# Tuning a minibinder against SwrAA

The target is SwrAA, a swarming motility protein from Bacillus; the sequence used may be one domain of it.

Target sequence: MSKRASALRKERFEDLFHQFKAVDQESNLSNTKIFIGIQQFCLYIANYTSIKEISSIDEQTVEEFFSYLIKEQKRLGVNLTDIKRTILAIQDFTNISSMNYLFDFSLNNTSLWTNLQSSSRF

Starting binder, a 65-residue minibinder: LEGLPEETLLAIRRKVEAKAREAIRMIQAGGPKEAEGRRLLDEAEVMYIYLNLLIRRARRRAAAQ

A model of the two together, with the target as the first chain:
């Protein structure tokens, strides 16, 4: 791997992370676990996508990252709760509608599962 | 898990649903098991979302044939 390619990925990572810091109006990045999760996302984008702007992140990118986190749990040292926290934070930063995701993590869990019992034949 | 046929993924999803219902019962009962129930429910929610994604992918693979 050339030094130039590695340096370009590092630059893209740092630029993406600065963009998240610039839009962090509610100080979400002061939470260490969210901070680490967003860093993992920026690294993922820099390594596996051509995305350069937060505004270009779409639902498919977040879904692929979610799948990546699940598959790489042991290597990355993340548990399922960490993954949930990270995906919710990404949705807040990118304004991707949680209603278009498969489930809304922010809803009352008891109410959500009651509704799923009614539709589980699906 | 990825690459399994749709019917197998649906069977696994039903097991995750059962785990979620058990977690909800632990939360509703309260007491010392409530915190464990909330953790189990978080885990079940994440796995349920993942299974729905995998089911969507399996349907796309079947349609592409």
């Amino acid at each position: 791997m050339s030094k130039r390619a590695s340096a370009l990925r590092k630059e893209r990572f740092e630029d993406l992370f600065h963009q998240f810091k610039a839009v962090d109006q509610e100080s979400n990045l002061s939470n260490t676990k969210i901070f680490i999760g967003i860093q993992q996302f920026c690294l993922y984008i820099a390594n596996y996508t051509s995305i350069k702007e937060i505004s270009s992140i779409d639902e498919q990118t977040v879904e692929e990252f979610f799948s990546y986190l699940i598959k790489e749990q042991k290597r990355l040292g993340v548990n399922l709760t960490d993954i949930k926290r990270t995906i919710l934070a990404i949705q807040d930063f990118t304004n991707i509608s949680s209603m278009n995701y498969l489930f809304d993590f922010s809803l009352n869990n008891t109410s959500l599962w009651t509704n799923l019992q009614s539709s589980s034949r699906f | 898990l990825e690459g399994l046929p749709e019917e197998t993924l649906l069977a696994i999803r039903r097991k995750v649903e059962a785990k979620a219902r058990e977690a909800i019962r632990m939360i509703q009962a309260g007491g010392p098991k409530e915190a464990e129930g909330r953790r189990l429910l978080d885990e079940a929610e994440v796995m349920y979302i993942y299974l729905n994604l995998l089911i969507r992918r399996a349907r796309r693979r079947a349609a592409a044939q």

The site is mostly helical. It includes the target's hydrophobic Phe66, Ile70, Leu80, Phe105 and Trp113, along with its charged Glu63, Glu64, Lys71 and Lys84.

All structures and outcomes here come from model predictions, not from experiments. Each variant carries substitutions in the binder and is compared with the parent sequence, the best design up to that point.

## 1. Positions 17 and 50

Q: Does Glu17Lys/Tyr50Trp damage binding to the target?

A: It does; predicted binding suffers badly. In the parent, Tyr50 on helix 2 rests against the target's Phe66, Ser67 and Ile70, while Glu17 on helix 1 only grazes target Ser120. The variant cannot be placed reliably. Tryptophan may be too bulky for the tyrosine's place, though neither substitution is tested alone.

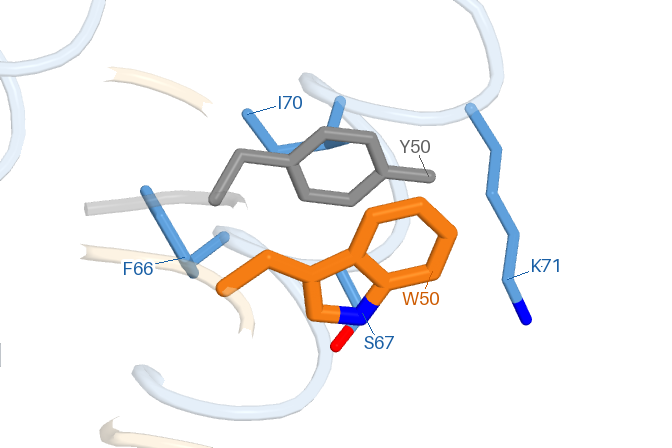
Tyr50Trp beside target Phe66, Ser67, Ile70 and Lys71, with the old side chain gray, the new one orange and target residues blue. Dashes in these pictures mark polar contacts in a single prediction; some don't hold up in repeat predictions, and the text doesn't count them.

## 2. Positions 45 and 50

Q: Does Glu45Asp/Tyr50His leave the binder binding better or worse than the parent sequence?

A: Much worse, by prediction, and again no dependable complex emerges. Glu45 on helix 2 forms a salt bridge with target Lys84 and lies against target Phe105. The shorter aspartate may not reach, and histidine offers a smaller, more polar ring than Tyr50.

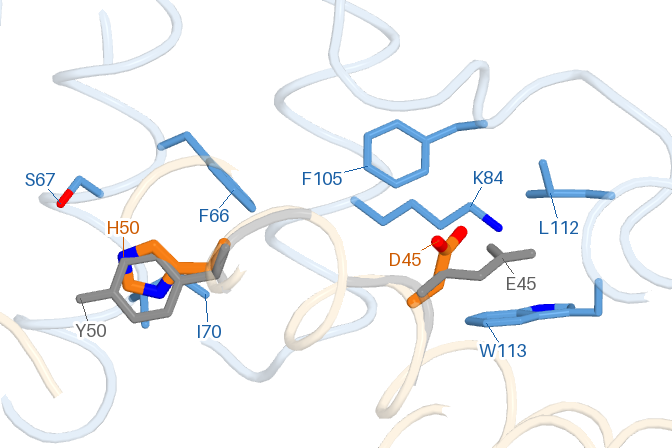
Glu45Asp/Tyr50His laid onto the parent's pose, near target Phe66, Ile70, Lys84 and Phe105.

## 3. Positions 18 and 45

Q: Which word fits the Ala18Glu/Glu45Gln variant's binding: stronger or weaker?

A: Stronger, by a large predicted margin. Gln45 trades the salt bridge for a hydrogen bond to target Lys84, stays against target Phe105 and also bonds to its backbone. An amide can donate hydrogen bonds where a carboxylate cannot, which may suit this spot. Glu18 on helix 1 reaches target Phe122, where alanine had no lasting partner. The binder shifts, and its Leu41 leaves target Trp113. Both substitutions are carried forward.

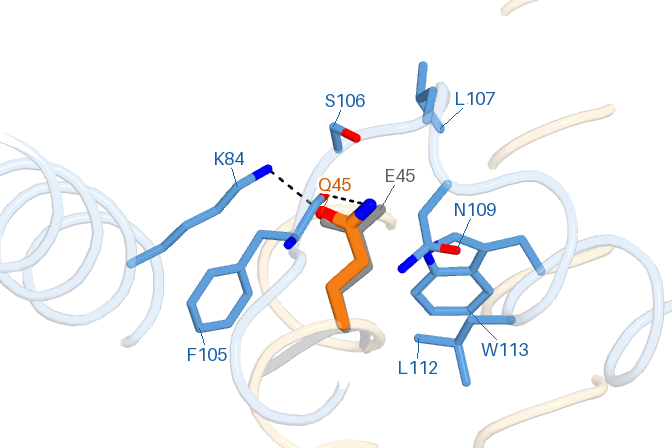
Glu45Gln with target Lys84, Phe105, Leu107 and Trp113.

## 4. Positions 17 and 18

Q: After Glu17Phe/Glu18Met, does the binder bind more or less avidly?

A: Apparently neither; modelled binding looks unchanged. Phe17 keeps target Leu116 and exchanges Phe122 for Trp113, while Met18 lets go of Phe122. As the binder shifts, its Asp42 gains target Thr81, but its Tyr48 and Ile49 lose target Leu112 and Phe103, respectively. Glu18's contact thus seems dispensable. The parent stays.

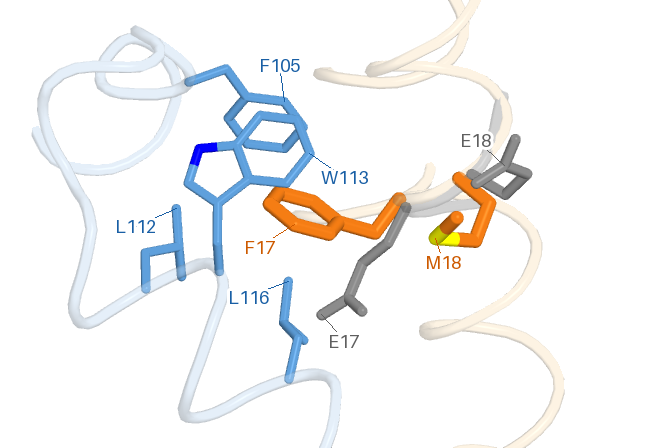
Glu17Phe/Glu18Met near target Leu112, Trp113 and Leu116, with the old binder laid onto the new pose.

## 5. Positions 46 and 53

Q: Can you tell whether Val46Thr/Leu53Tyr damages the interface?

A: Yes, binding is predicted to suffer greatly. The binder adopts a different pose. Val46 on helix 2 nestles among target Phe66, Leu80 and Lys84, whereas Thr46 meets Ile70 and Leu80. Tyr53 lies against target Glu63, Phe66 and Ser67 instead of Leu102. A hydroxyl in a greasy patch or an oversized ring could be responsible.

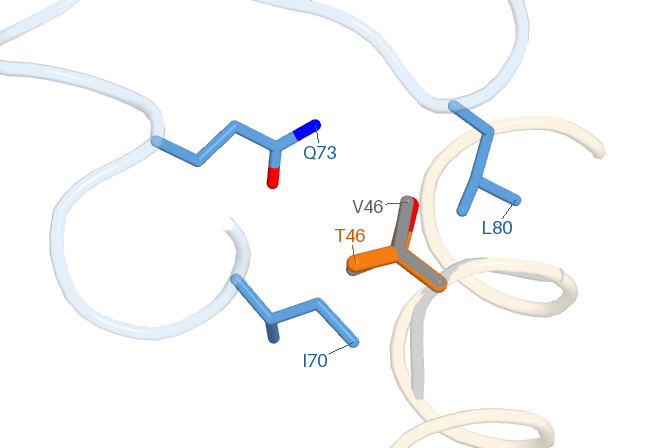
Val46Thr near target Ile70, Gln73 and Leu80, with the old binder laid onto the new pose.

## 6. Positions 45 and 49

Q: Does Gln45Ala/Ile49Met harm binding?

A: It does; computed binding falls sharply. Ala45 cannot hydrogen-bond to target Lys84 or the Phe105 backbone. Met49 retains isoleucine's target partners, Phe66, Leu102, Phe103 and Phe105, so the lost bonds are the more visible cost, although methionine's flexibility may also matter.

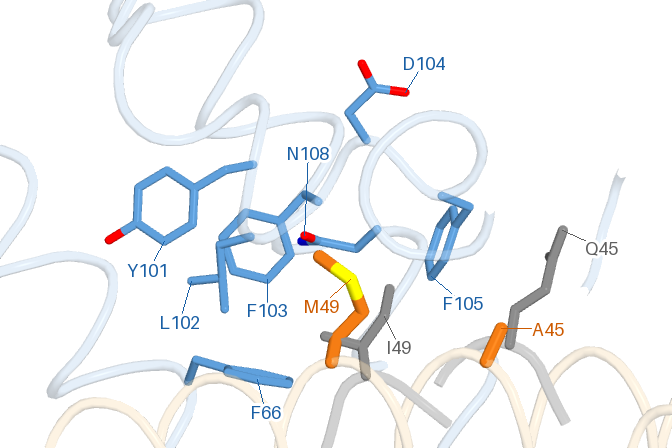
Ile49Met and Gln45Ala with target Phe66, Leu102, Phe103 and Phe105.

## 7. Positions 14 and 17

Q: Is binding better or worse than the parent's with Arg14Glu/Glu17Lys?

A: Neither; predicted binding is about equal. Both helix 1 positions lose target Phe122, and Lys17 only brushes target Leu116. These contacts seem to matter little, so the parent stays. That Lys17 is tolerated here points to Trp50 as the trouble in variant 1.

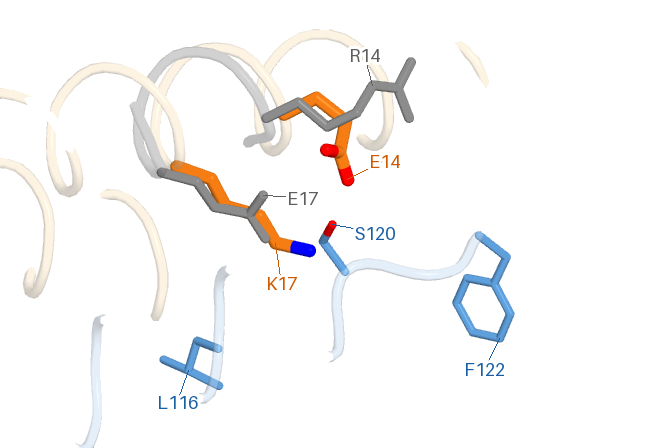
Glu17Lys and Arg14Glu near target Leu116, Ser120 and Phe122.

## 8. Positions 17 and 53

Q: Stronger or weaker: which describes binding for Glu17Ile/Leu53Ala?

A: Far weaker, the model predicts, with no trustworthy placement. In the parent, Glu17 touches target Leu116 and Phe122, and Leu53 touches target Leu102. Since position 17 has accepted phenylalanine and lysine, cutting back the leucine is the likelier cause.

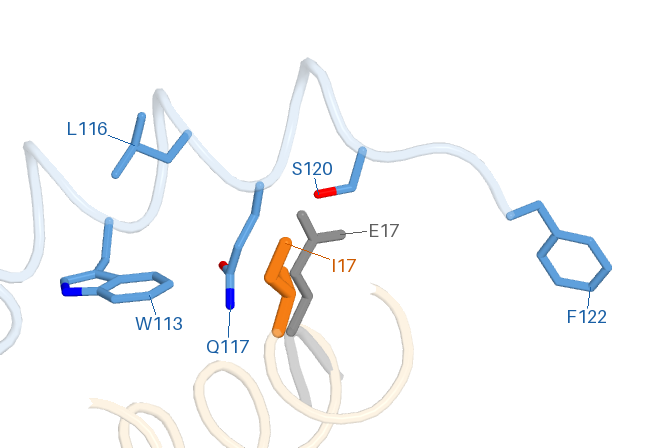
Glu17Ile with target Trp113, Leu116, Gln117 and Phe122.

## 9. Positions 15 and 56

Q: With Lys15Phe/Arg56Asn, does the binder hold the target more or less avidly?

A: Less avidly, the prediction suggests. Arg56 on helix 2 forms a salt bridge with target Glu63, which the short, neutral asparagine cannot replace. Position 15 stays clear of the target either way, so the missing charge pair probably explains the decline.

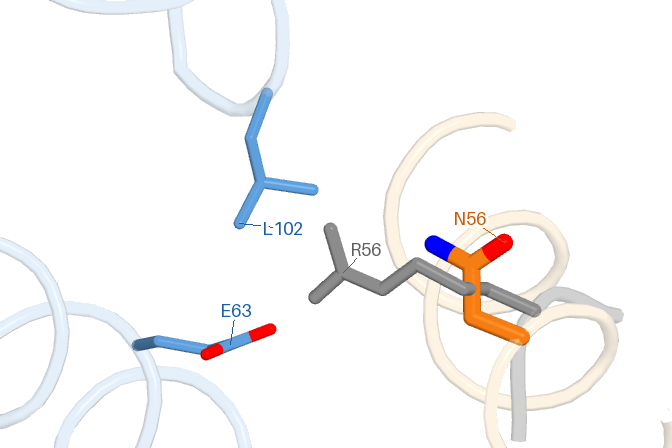
Arg56Asn with target Glu63 and Leu102.

## 10. Positions 24 and 45

Q: Would you say Ile24Glu/Gln45Phe damages the interface?

A: Yes, modelled binding suffers heavily. Phe45 lies against target Leu80 and Leu107 but gives up glutamine's hydrogen bonds. The binder shifts, breaking its Asp42 salt bridge to target Lys84, and new contacts elsewhere on helix 2 apparently fail to compensate. Position 24 only skims the target before and after.

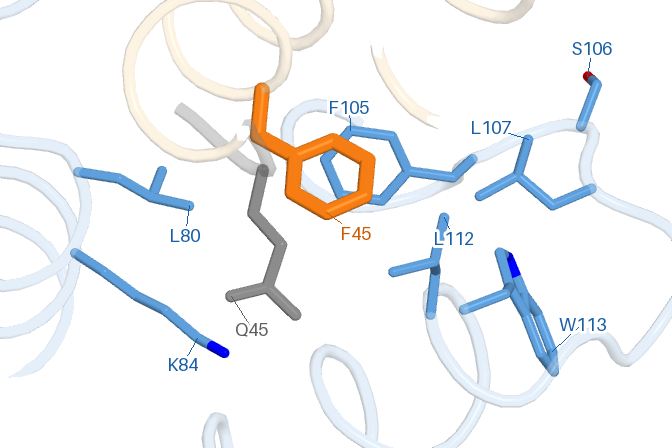
Gln45Phe with target Leu80, Lys84, Phe105 and Leu107.

## 11. Positions 35 and 60

Q: Does Ala35Glu/Arg60Glu damage binding?

A: It doesn't; predicted binding improves. Neither helix 2 position holds a lasting target contact before or after, so contacts do not explain the gain. The pose shifts, perhaps in response to the added negative charge. Both substitutions join the parent sequence.

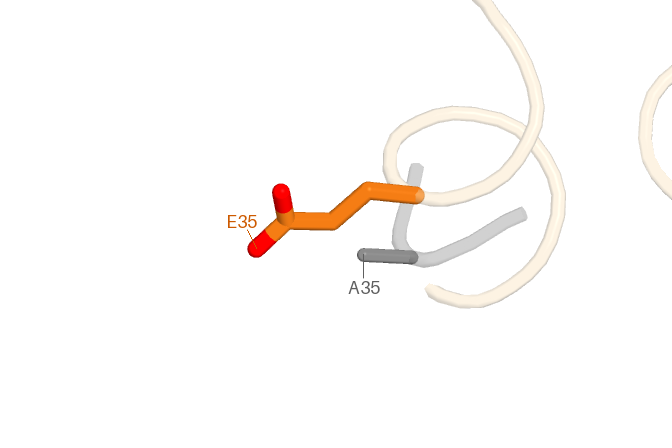
Ala35Glu, with no target residue close enough to be drawn.

## 12. Positions 41 and 49

Q: Does Leu41Ala/Ile49Arg leave binding better or worse than the parent's?

A: Considerably worse, as modelled. Ile49 sits against target Phe66 and Phe105; Arg49 keeps Phe66 but swaps Phe105 for Leu102. A charge among these hydrophobic side chains is probably costly. Ala41 meets target Trp113 in the shifted pose, where Leu41 had no stable partner.

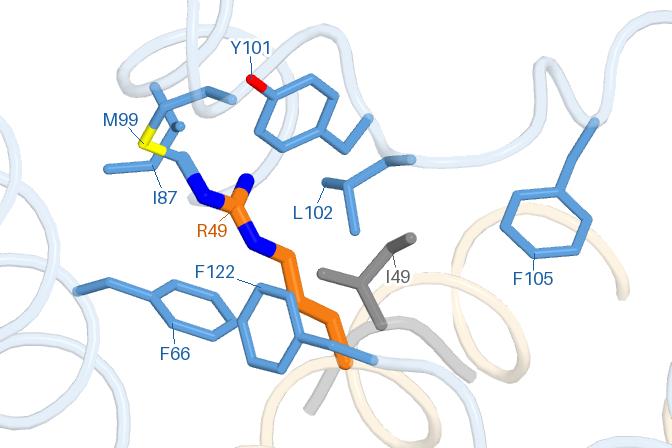
Ile49Arg with target Phe66, Leu102 and Phe105.

## 13. Positions 43 and 53

Q: Is the Glu43Lys/Leu53Ala variant's binding stronger or weaker?

A: Much weaker in the prediction, which yields no reliable complex. Glu43 on helix 2 leans on target Leu80, while Leu53 now only grazes target Glu63 and Phe66. Both Ala53 variants fare alike, suggesting that leucine matters more than its light contacts imply, though Lys43 may contribute.

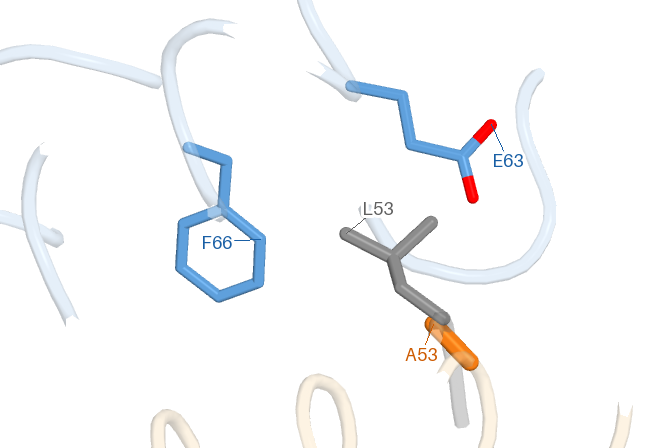
Leu53Ala with target Glu63 and Phe66.

## 14. Positions 17 and 53

Q: After Glu17Asp/Leu53Phe, is binding more or less avid?

A: Far less avid, it seems from the model. Asp17 brushes target Leu112 just as glutamate does. Phe53 presses against target Glu63 and Leu102, and the binder's Arg57 loses its hydrogen bond to target Ser67. The ring may crowd that neighboring interaction.

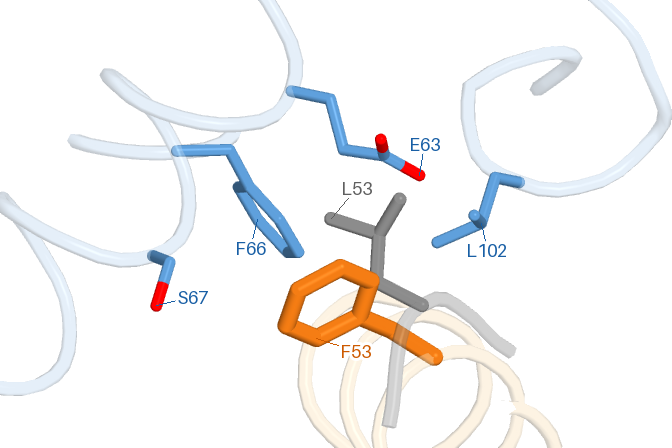
Leu53Phe with target Glu63, Phe66, Ser67 and Leu102.

## 15. Positions 28 and 57

Q: Can you say whether Gln28Pro/Arg57Lys damages the interface?

A: Yes, binding is expected to suffer severely. Gln28 hydrogen-bonds to target Ser120, and Arg57 both pairs with target Glu64 and bonds to Ser67; the replacements keep none of this. Lysine lacks arginine's broad hydrogen-bonding head, and proline may distort helix 1.

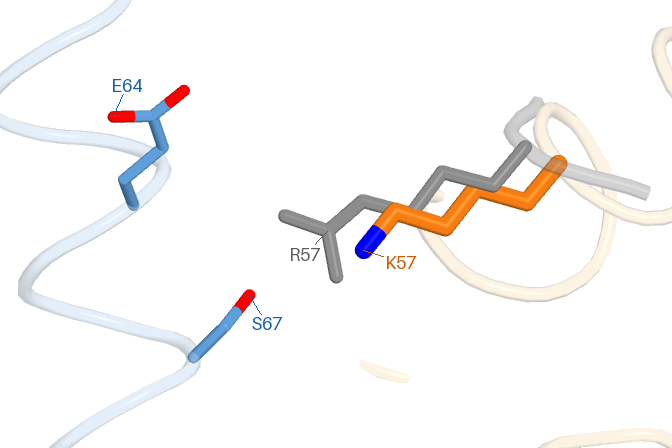
Arg57Lys with target Glu64 and Ser67.

## 16. Positions 17 and 48

Q: Does Glu17Ser/Tyr48Leu impair binding?

A: It does; predicted binding drops steeply, and the variant finds no convincing position. Contacts offer little explanation, since Glu17 only skims target Leu112 and Tyr48 on helix 2 has no lasting target partner in this parent. The tyrosine might support the binder's own fold.

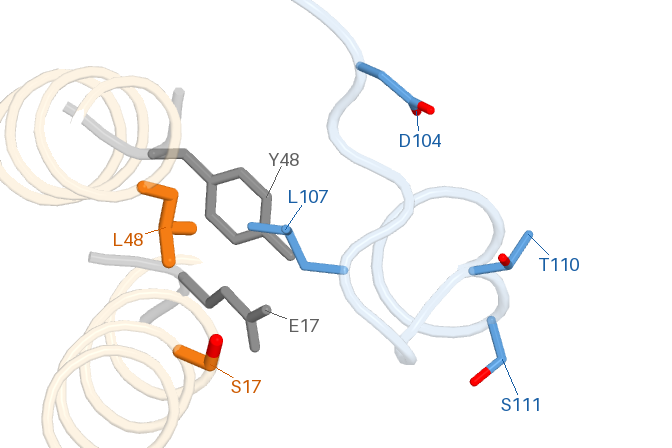
Tyr48Leu and Glu17Ser near target Asp104, Leu107, Thr110 and Ser111.

## 17. Positions 43 and 49

Q: Compared with the parent, does Glu43Asp/Ile49Ala bind better or worse?

A: Far worse, by computation. Asp43 still touches target Leu80, and Ala49 still touches target Phe66 and Phe105, in a shifted pose. The partners are unchanged, but a methyl group presumably fills the space much less well than isoleucine.

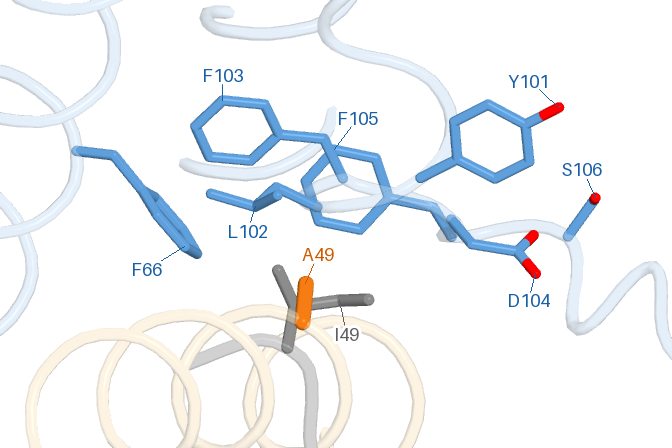
Ile49Ala with target Phe66, Leu102, Phe103 and Phe105.

## 18. Positions 43 and 49

Q: Which word suits binding for Glu43Arg/Ile49Phe: stronger or weaker?

A: Weaker, and greatly so in the prediction. Arg43 stays on target Leu80. Phe49 keeps target Phe66 and Phe105 and adds Leu102 and Leu112, while the binder shifts. Wider contact need not mean better fit: isoleucine's shape may matter, though the charge reversal at 43 could also hurt.

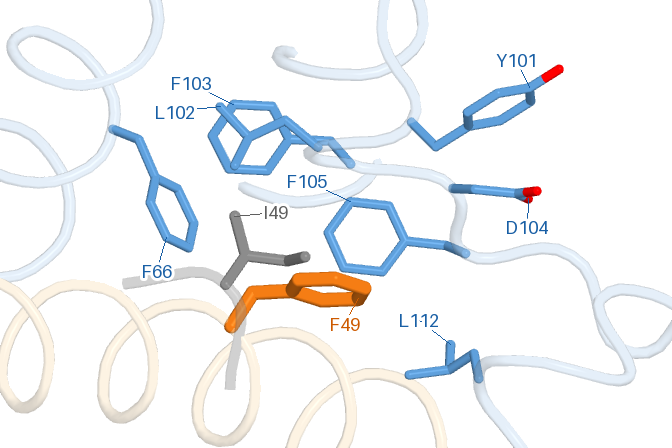
Ile49Phe with target Phe66, Leu102, Phe105 and Leu112.

## 19. Positions 50 and 53

Q: After Tyr50Trp/Leu53His, does the binder bind more or less avidly?

A: Much less avidly, the model suggests. Trp50 retains target Phe66, Ser67 and Ile70, while His53 only grazes target Leu102. As with Phe53, the binder's Arg57 loses its bond to target Ser67, hinting that rings at 53 disturb it, though Trp50 may share the blame.

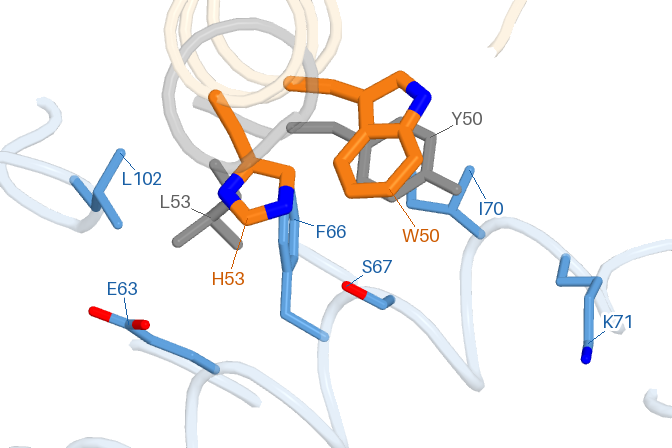
Tyr50Trp/Leu53His with target Glu63, Phe66, Ser67, Ile70 and Leu102.

## What SwrAA wants from a binder

The best design is variant 11, which carries Ala18Glu/Ala35Glu/Glu45Gln/Arg60Glu. Its interface is confidently modelled, and it is predicted to bind far better than the start.

Final sequence: LEGLPEETLLAIRRKVEEKAREAIRMIQAGGPKEEEGRRLLDEAQVMYIYLNLLIRRARERAAAQ

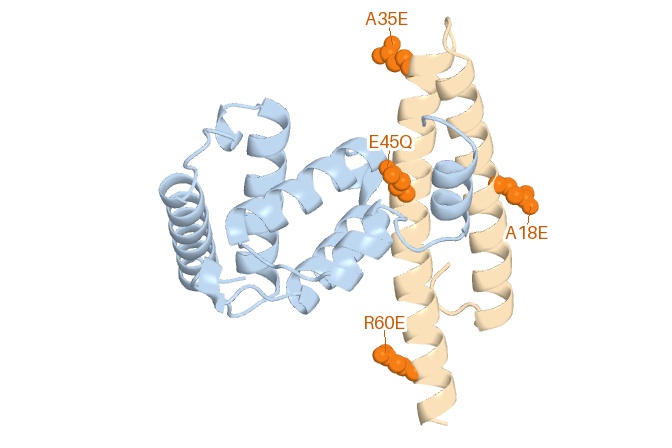
The whole final complex, with the target pale blue, the binder pale orange and side chains that differ from the start as orange spheres.

Because substitutions come in pairs, preferences at single positions are inferences. The predictions favor an interface carried by binder helix 2, with Val46, Ile49 and Tyr50 gathered around target Phe66, and Glu43 and Met47 against target Leu80. They also favor a medium-sized aliphatic side chain at 53, leucine, despite its light contact.

Around this core, they favor polar groups with the right reach: Asp42 and the neutral amide of Gln45 at target Lys84, Arg56 at target Glu63, and Arg57 at target Glu64 and Ser67. Glutamates at 35 and 60 are favored as a pair, without an evident contact. On helix 1, positions 14, 17 and 18 appear more forgiving.

The predictions argue against resizing or adding polarity to binder positions 46, 49, 50 and 53, shortening Gln45 or making it hydrophobic, and giving up either arginine. Replacing Glu43 or Tyr48, or putting proline at 28, also looks risky.